Nanobody substitutions against a putative lumazine-binding protein from Alphaproteobacteria

Target sequence, possibly one domain of the protein: MGDASERAAIEAVVGDYLEGMIYGQPERLERSMHPQCMQAGHYNGQYEFFDRDTFIRSLANEKMLSPGSQYNSEIISIDITGDVAVVKVEDDCFGTSFTDYLTLIKHDDRWQIVMKAFFDHANALFDSNK

Starting nanobody (VHH) sequence: QVQLVESGGALVQPGGSLRLSCAASGFTFSTYNMRWYRQAPGKEREWVAAIRSRFSITTYEDSVKGRFTISRDDARNTVYLQMNSLKPEDTAVYYCAAKEPNVISYVRDPSTYLHWGQGTQVTVSS

Here is the predicted structure of the unmutated complex.
């Protein structure tokens, strides 16, 4: 399978991840994220290091967009080496904007996210001092 | 009837600077992510920079990082590309693009989900 084919498969997985997060659709997150996936970053001034299921449960604390509501997300880079990939995504979610670095592994002809590190751009707004 | 009109392209010497503008109409500009692409003769169109509607977050192709700056003025429905330290390899037609919302797209695959301008020619020649 060529690189264009692998990019398309990775984009589909990232799409499930992003819309699952944006619209609060747990089954799409369960499809796109490995059961043991971890994520880490700073959100609302708090350090977070969650497993997948803790992340899915945390969505209850957020205001979700209705399916079909407008969102803006972009994949910035996809770097593939064999059965490993890193994807950089710029996404709008939870009333803020994130840069996500997603690490994916291909296993049994499926790409899944195994790690997310993220940056919440709301944090940068408070760095504009004098 | 989305319209994007680029301007500001010119002939410059290596090391020079240019500022490109892209005037937008036919959509709610402040809610759209905007991008610049370029196409050299005989080459595929390539992504240069993107700016998001929220927080004005910017991203750049590695070869232009530190030299080019994308910005937007929502009051004037205009996106800009400030190009400094220009090199002959920057010679291309530069295109403004507006990304359709509600779809995930990869900046390096510009085949779908974009509205395009007509382009403005930048030539860097010694």
């Amino acid at each position: 399978m060529g690189d264009a084919s692998e990019r398309a498969a990775i984009e589909a997985v990232v799409g499930d991840y992003l819309e699952g997060m944006i619209y609060g659709q747990p089954e799409r997150l369960e499809r796109s994220m490995h059961p043991q996936c971890m994520q880490a970053g700073h959100y609302n001034g708090q350090y977070e290091f969650f497993d997948r299921d803790t992340f899915i449960r945390s969505l209850a604390n957020e205001k979700m967009l209705s399916p079909g509501s407008q969102y803006n997300s972009e994949i910035i880079s996809i770097d593939i080496t064999g059965d490993v990939a890193v994807v950089k995504v710029e996404d709008d979610c939870f009333g803020t904007s994130f840069t996500d670095y997603l690490t994916l592994i291909k296993h049994d002809d499926r790409w899944q996210i195994v790690m997310k590190a993220f940056f919440d751009h709301a944090n940068a707004l408070f760095d504009s001092n004098k | 009837q989305v319209q994007l009109v680029e301007s500001g392209g010119a002939l410059v010497q290596p090391g020079g600077s240019l500022r490109l503008s892209c005037a937008a109409s036919g959509f709610t500009f402040s809610t759209y992510n905007m991008r610049w692409y370029r196409q050299a003769p005989g080459k595929e169109r390539e992504w240069v920079a993107a700016i998001r509607s929220r927080f004005s977050i910017t991203t750049y192709e590695d070869s232009v990082k530190g030299r080019f700056t994308i910005s937007r003025d929502d009051a004037r429905n205009t996106v800009y590309l400030q190009m400094n330290s220009l090199k002959p390899e920057d010679t291309a037609v530069y295109y403004c693009a507006a990304k359709e919302p509600n779809v995930i797209s990869y900046v390096r695959d510009p085949s779908t989900y974009l509205h395009w301008g007509q382009g403005t020619q930048v030539t860097v020649s010694s």

The site centers on the target strand from N72 to I78 and the loop before it. It also includes a helix carrying E11, G15 and L18, strand residues E90, D92, T96 and S97, and a helical patch at H121, A122 and L125. In the starting design, the binder's CDR3 pairs backbone to backbone with target Y71 and I75, CDR1 meets target Q70, N72 and E74, and CDR2 reaches from target E90 to L125.

All structures and outcomes here are computed, with every judgment of binding drawn from a predicted interface score rather than a measurement. Residues are numbered sequentially along each chain, not by an antibody scheme.

The first variant makes V107I in CDR3 and is predicted to be neutral. Both valine and isoleucine form a backbone hydrogen bond with target I75 and rest against I76, so the extra carbon appears to fit without adding much. Elsewhere, binder K99 gains a hydrogen bond to the target S73 backbone, while binder N33 and T59 lose packing. The starting design stays in place.

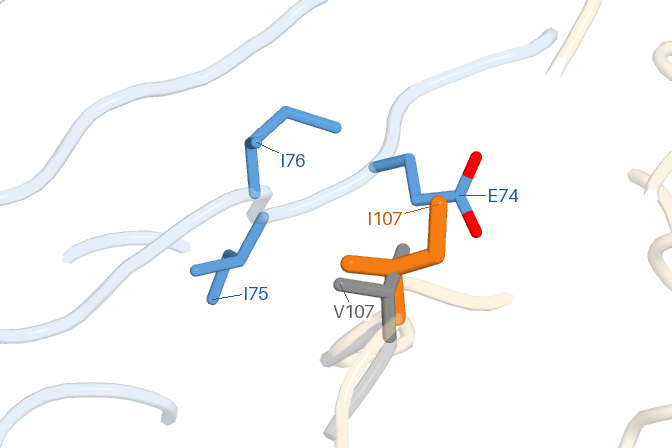
V107I near target E74, I75 and I76, with the old side chain in gray, the new one in orange and target residues in blue. Each close-up shows one of several predicted models, with close polar atoms joined by dashes; the discussion ignores those that don't recur across predictions.

R52K in CDR2 and V107Y in CDR3 together give a large predicted loss. Binder R52 has a salt bridge with target D92 and a hydrogen bond to the N72 backbone, while binder V107 lies against the central strand. The variant cannot be placed reliably on the target. Lysine may fail to reproduce arginine's geometry, or tyrosine may be too bulky, but the two effects cannot be separated. Neither substitution is kept.

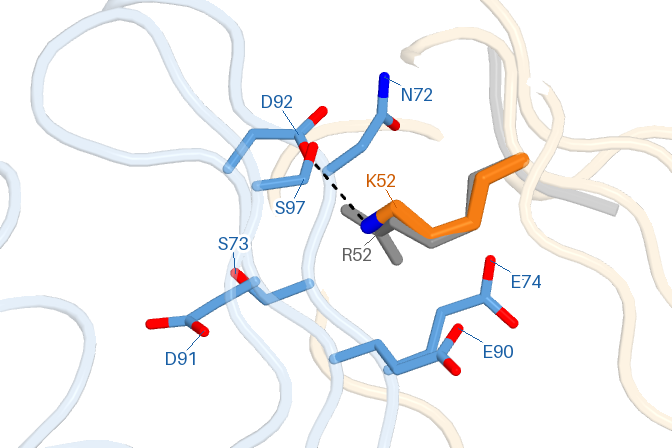
R52K with target N72, E74, E90 and D92.

The CDR3 combination N102W, I104V and R108W scores below the starting design and is dropped. Binder N102 hydrogen-bonds to the backbone of target Q70 and Y71, binder I104 touches target G15, L18, Y71 and I75, and binder R108 only grazes target I76. The new contacts are too uncertain to describe. Losing the asparagine amide is a plausible cause, though no substitution is isolated here.

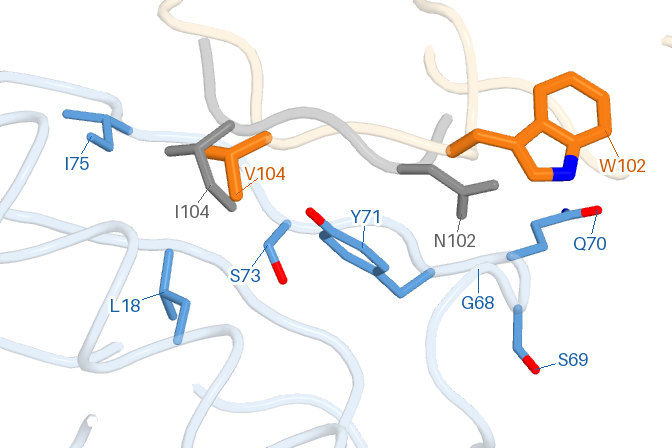
I104V and N102W near target L18, Q70, Y71 and I75.

V107M is predicted to be tolerated, scoring about level with the starting design, which remains the best design so far. The longer, flexible methionine keeps valine's backbone bond to target I75 and its packing against I76. Other shifts may offset one another: binder N33 gains a hydrogen bond to the target N72 backbone, while binder T59 loses contact with target I76 and E90.

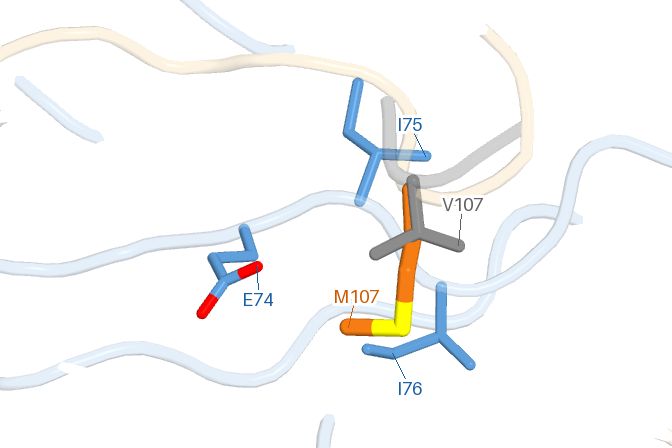
V107M beside target E74, I75 and I76.

The next variant combines T31I in CDR1, F55Y in CDR2 and Y106F in CDR3, and is predicted to be neutral. Binder residue 31 keeps its backbone bond to target N72 but loses that to Q70. The ring at binder 55 stays on target S97, H121 and A122 but leaves T96 and L125. Binder F106 touches the same target residues as the tyrosine, R7 and I75 through I78, suggesting that this packing does not need the hydroxyl. The set is not carried forward.

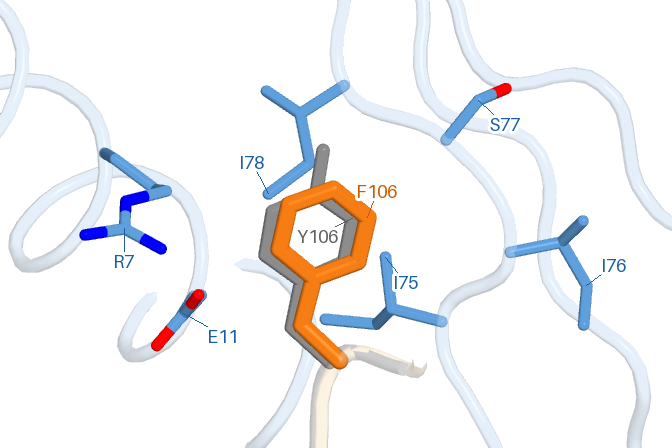
Y106F with target R7, E11 and I75 through I78.

R52Q in CDR2 gives a predicted gain. Glutamine still packs against target E90, but gives up arginine's salt bridge with D92 and hydrogen bond to the N72 backbone. Meanwhile, binder K99 gains a hydrogen bond to the target S73 backbone, and binder N102 settles against target Y71. Removing a positive charge beside acidic residues is not an obvious improvement, and the local contacts do not explain it, though a better-seated CDR3 may contribute. This becomes the best design so far.

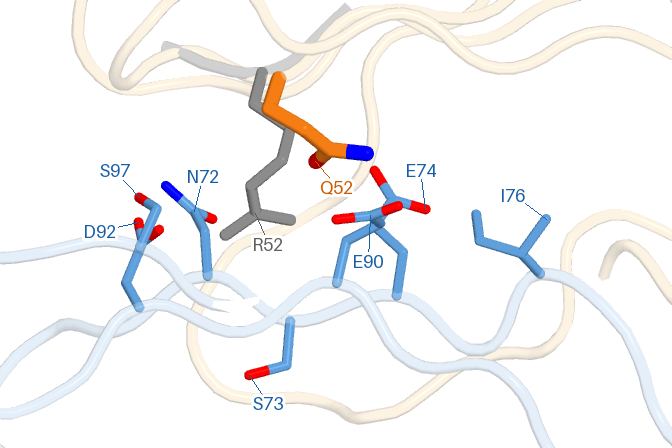
R52Q among target N72, E74, E90 and D92.

On that background, K99T in CDR3 is disfavored by the calculation. Lysine reaches the backbone of target S73 with a hydrogen bond, whereas the short threonine hardly reaches E74. Binder N102 gains hydrogen bonds to the target G68 and Q70 backbones, but these apparently do not compensate. Reach seems useful at position 99, and the lysine is retained.

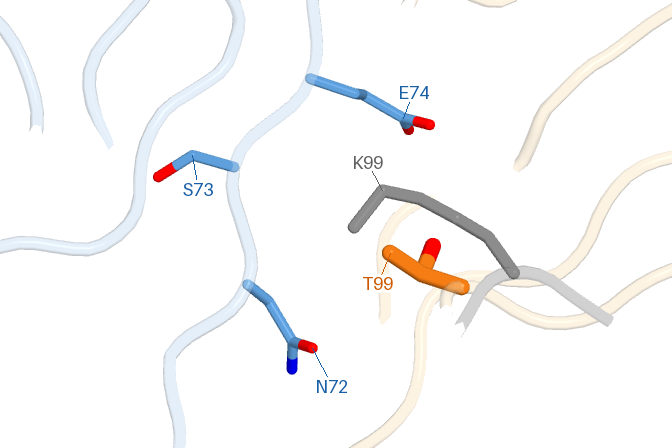
K99T near target N72, S73 and E74.

V107M, now made on the R52Q design, scores far below it. Methionine preserves the backbone bond to target I75 and the packing against I76, and also touches E74. Binder Q52 gains a hydrogen bond to target E90, while binder T59 loses its contact there. These shifts do not account for so large a drop. The same substitution is neutral in the starting design, so tolerance on one background need not transfer to another. Valine stays.

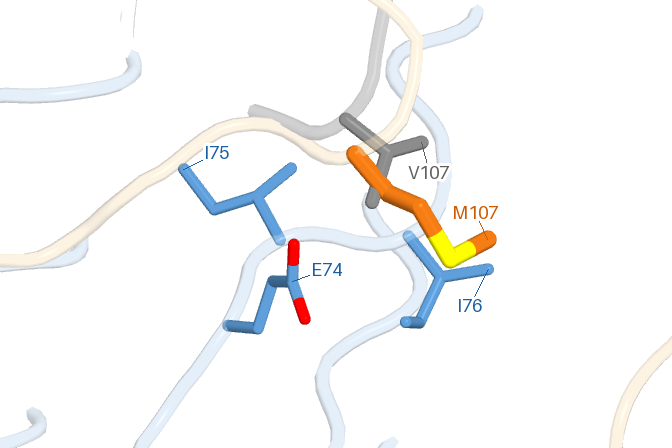
V107M with target E74, I75 and I76.

R35Y in CDR1 is predicted to be strongly damaging. The arginine forms a salt bridge with target E74 on the central strand, and with tyrosine no dependable arrangement of the complex emerges. A neutral aromatic ring cannot supply the opposite charge to glutamate, which is the likely reason for the loss. Binder R35 is kept.

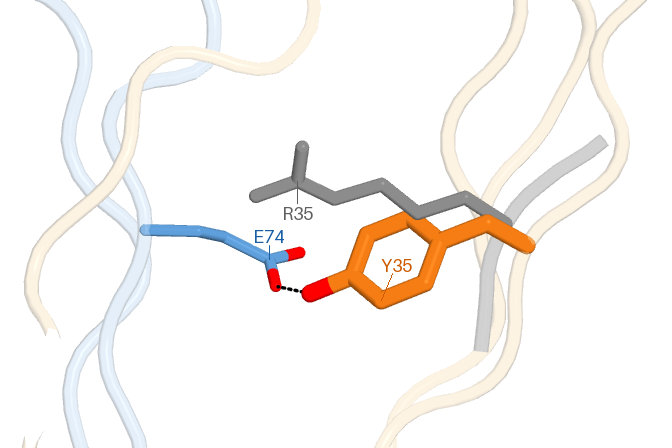
R35Y and target E74.

Pairing I104V with V107I in CDR3 is predicted to be advantageous. The smaller binder V104 keeps target L18 and I75, leaves Y71 and picks up V14 and G15 on the helix. Binder I107 adds packing against target I75 to its existing strand contacts. Hydrogen bonds also appear from binder N102 to the target G68 and S69 backbones, and from the binder Y106 backbone to target E11. The loop may fit more closely as a whole, but neither substitution is tested alone on this background. Both join R52Q in the best design so far.

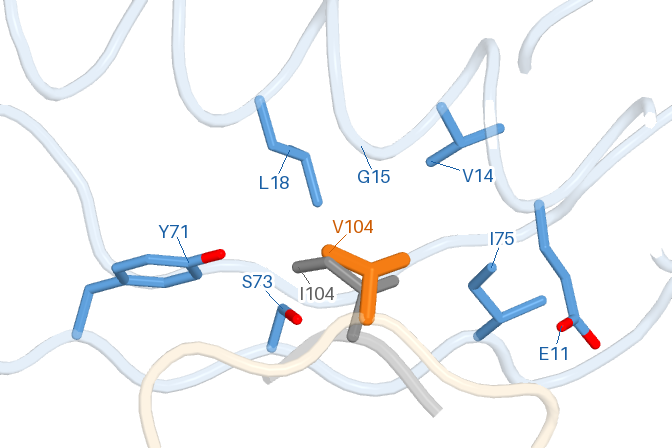
I104V among target V14, G15, L18, Y71 and I75.

A variant with Q52R, K99R and V104I shows a large predicted loss and is set aside. Before the change, binder Q52 rests on target E90, binder K99 only brushes target S73 and E74, and binder V104 sits against the helix. Afterward the binder's placement is unresolved. Two of the substitutions reverse adopted changes, which may matter, but the bulkier charged group at 99 could also be responsible.

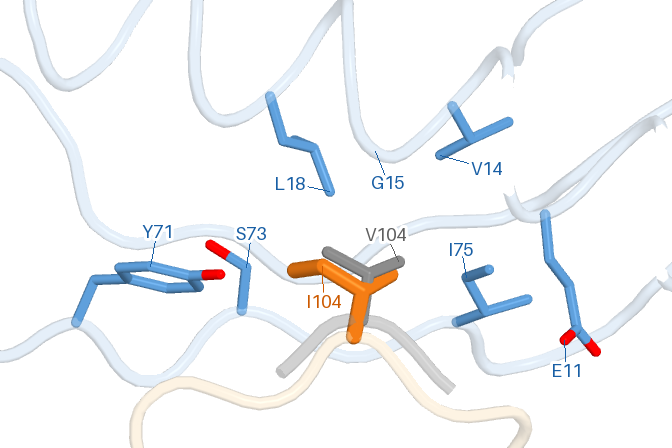
V104I near target V14, G15, L18 and I75.

N102I in CDR3 is predicted to be strongly deleterious. The asparagine side chain hydrogen-bonds to the backbone of target G68, S69 and Y71, and packs against Q70 and Y71. The variant yields no trustworthy model of the complex. Isoleucine is similar in size but has no polar side-chain atoms, so it probably leaves those backbone groups without a partner. Asparagine remains.

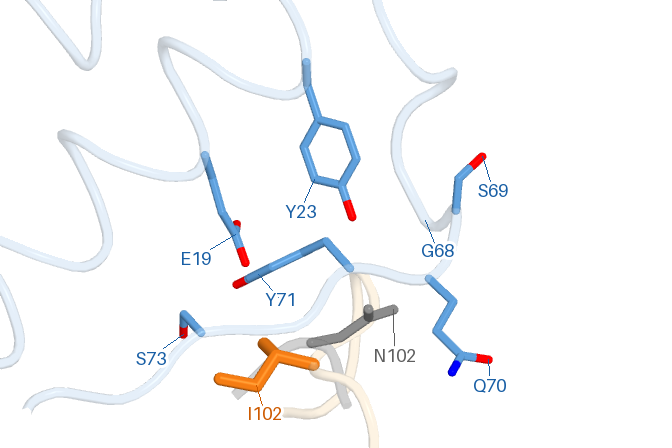
N102I laid onto the earlier design's pose, near target G68, S69, Q70 and Y71.

N33T in CDR1, with Y106L and I107V in CDR3, scores far below the best design so far and is not adopted. Binder N33 hydrogen-bonds to target E74, while binder Y106 and I107 cover the target strand from I75 to I78. The variant's contacts cannot be assigned with confidence. Disturbing a polar contact while trimming hydrophobic ones may be too much at once, but the share of each substitution is unknown.

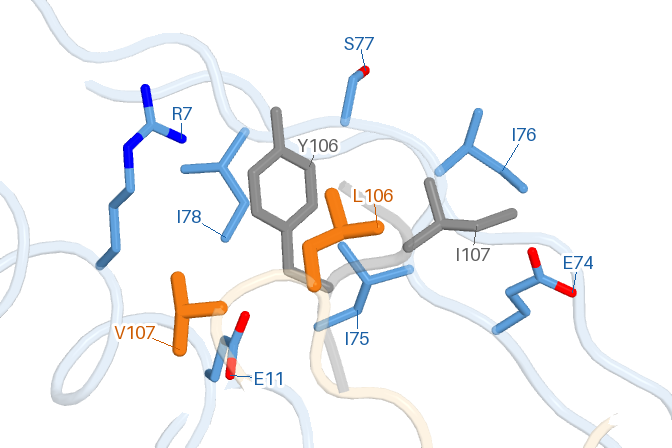
Y106L and I107V with target R7, E11 and E74 through I78.

T31S, R54N and N102F, one in each CDR, are together strongly disfavored by the calculation. Binder T31 hydrogen-bonds to target Q70, binder R54 lies against target D92, G95 and T96, and binder N102 engages the target loop backbone. No reliable placement is found for the variant, which is dropped. The result agrees with the other replacements of N102, although shortening residue 54 or altering residue 31 may also contribute.

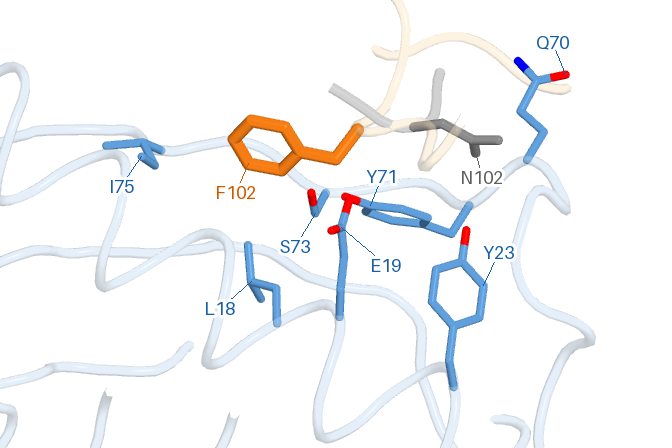
N102F near target L18, E19, Y23, Q70 and Y71.

I107L in CDR3 gives a predicted loss. Leucine keeps the backbone bond to target I75 and the contact with I76, but no longer packs against I75. Binder V104 also loses target V14, and binder N102 loses its bond to the target S69 backbone. Since leucine and isoleucine are isomers, shape is the likely issue: branching next to the backbone may suit this strand pairing better. Isoleucine is retained.

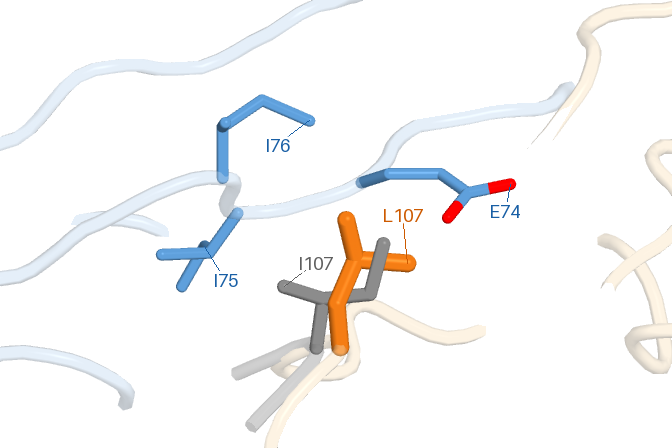
I107L beside target E74, I75 and I76.

I57L in CDR2, with Y106L and P110V in CDR3, is predicted to be beneficial. Binder L57 touches target H121, as the isoleucine does. Binder L106 keeps the backbone bond to target E11 and packing against I75 and S77, but gives up R7 and I78. Binder residue 110 has no stable target contact in either form. Elsewhere, binder R54 gains a salt bridge with target D92, and binder Q52 and K99 pack against target E74. The benefit may therefore be indirect, and it cannot be assigned to one substitution. All three enter the best design so far.

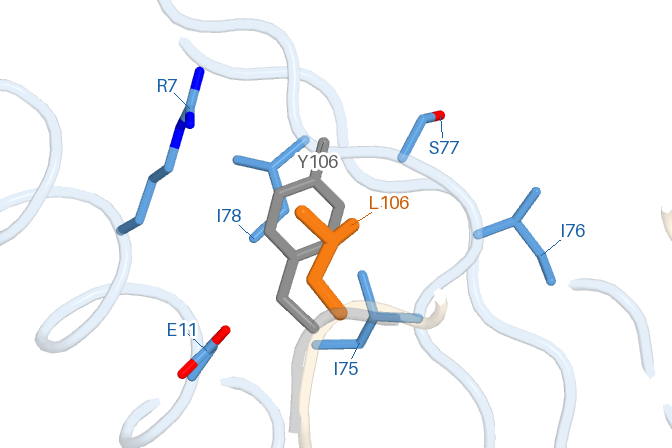
Y106L with target R7, E11, I75, S77 and I78.

Q52S in CDR2 brings a large predicted loss. Glutamine now packs against target E74 and E90 and hydrogen-bonds to E90, whereas the serine variant has no well-defined position on the target. Serine is probably too short to span this gap. Given that the longer arginine also scores below glutamine in an earlier comparison, a polar side chain of intermediate length seems to fit best. Glutamine stays.

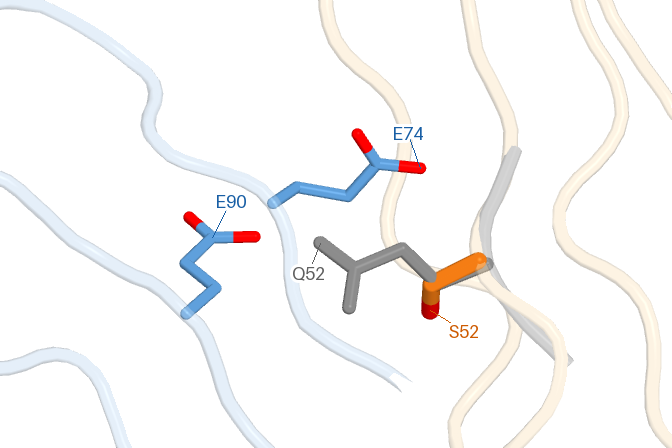
Q52S laid onto the earlier design's pose, with target E74 and E90.

D109R in CDR3 is predicted to be strongly damaging. The aspartate sits near the like-charged target E11, so reversing its charge might be expected to help, yet the resulting complex cannot be modelled with confidence. The contacts do not explain this. Aspartate may support the shape of the loop, or arginine may not fit, and the substitution is not kept.

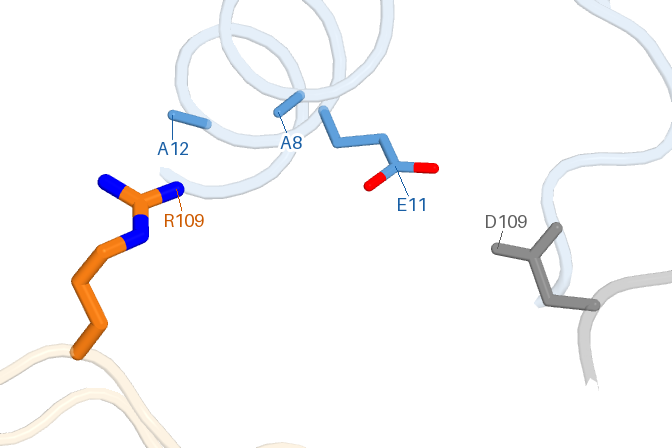
D109R laid onto the earlier design's pose, near target A8, E11 and A12.

The best design overall carries R52Q, I57L, I104V, Y106L, V107I and P110V. It scores far above the starting design, and its predicted interface is moderately confident.

Final sequence: QVQLVESGGALVQPGGSLRLSCAASGFTFSTYNMRWYRQAPGKEREWVAAIQSRFSLTTYEDSVKGRFTISRDDARNTVYLQMNSLKPEDTAVYYCAAKEPNVVSLIRDVSTYLHWGQGTQVTVSS

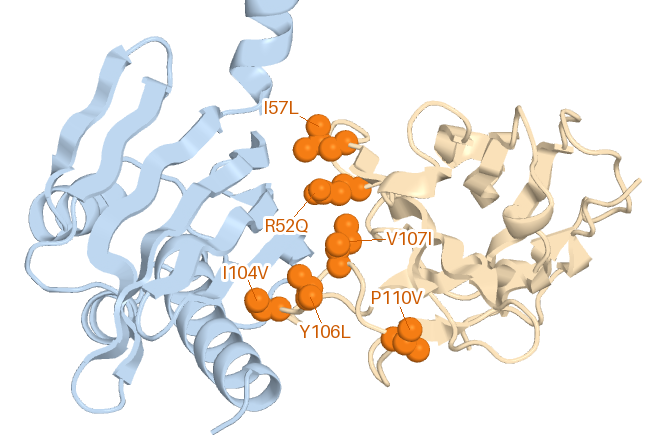
The whole final complex, with the target in pale blue, the binder in pale orange and side chains that differ from the start as orange spheres.

The predictions favor a binder whose CDR3 runs along the target's central strand, with the backbones of binder 105 and 107 hydrogen-bonded to target I75. Compact hydrophobic side chains suit this region: valine at 104 against target V14, G15 and L18, paired with isoleucine at 107 over target I76. Binder 106 accommodates tyrosine, phenylalanine or leucine in at least some combinations. In CDR2, an aromatic residue at 55 and an aliphatic one at 57 cover the patch around target H121.

The preferred polar contacts are more specific. They are asparagine at binder 102 for the target loop backbone around S69 and Y71, arginine at binder 35 for target E74, and glutamine at binder 52 for target E90. Lysine at binder 99 supplies reach to the strand. Binder N33 and R54 also engage target E74 and D92 respectively, though neither is tested alone.

The calculations argue against hydrophobic replacements at 102, tyrosine in place of the charge at 35, short side chains at 52 or 99, and leucine or methionine at 107 once Q52 is present. They also caution against adding positive charge simply because the target is acidic nearby, since glutamine scores above arginine at 52 and aspartate scores far above it at 109.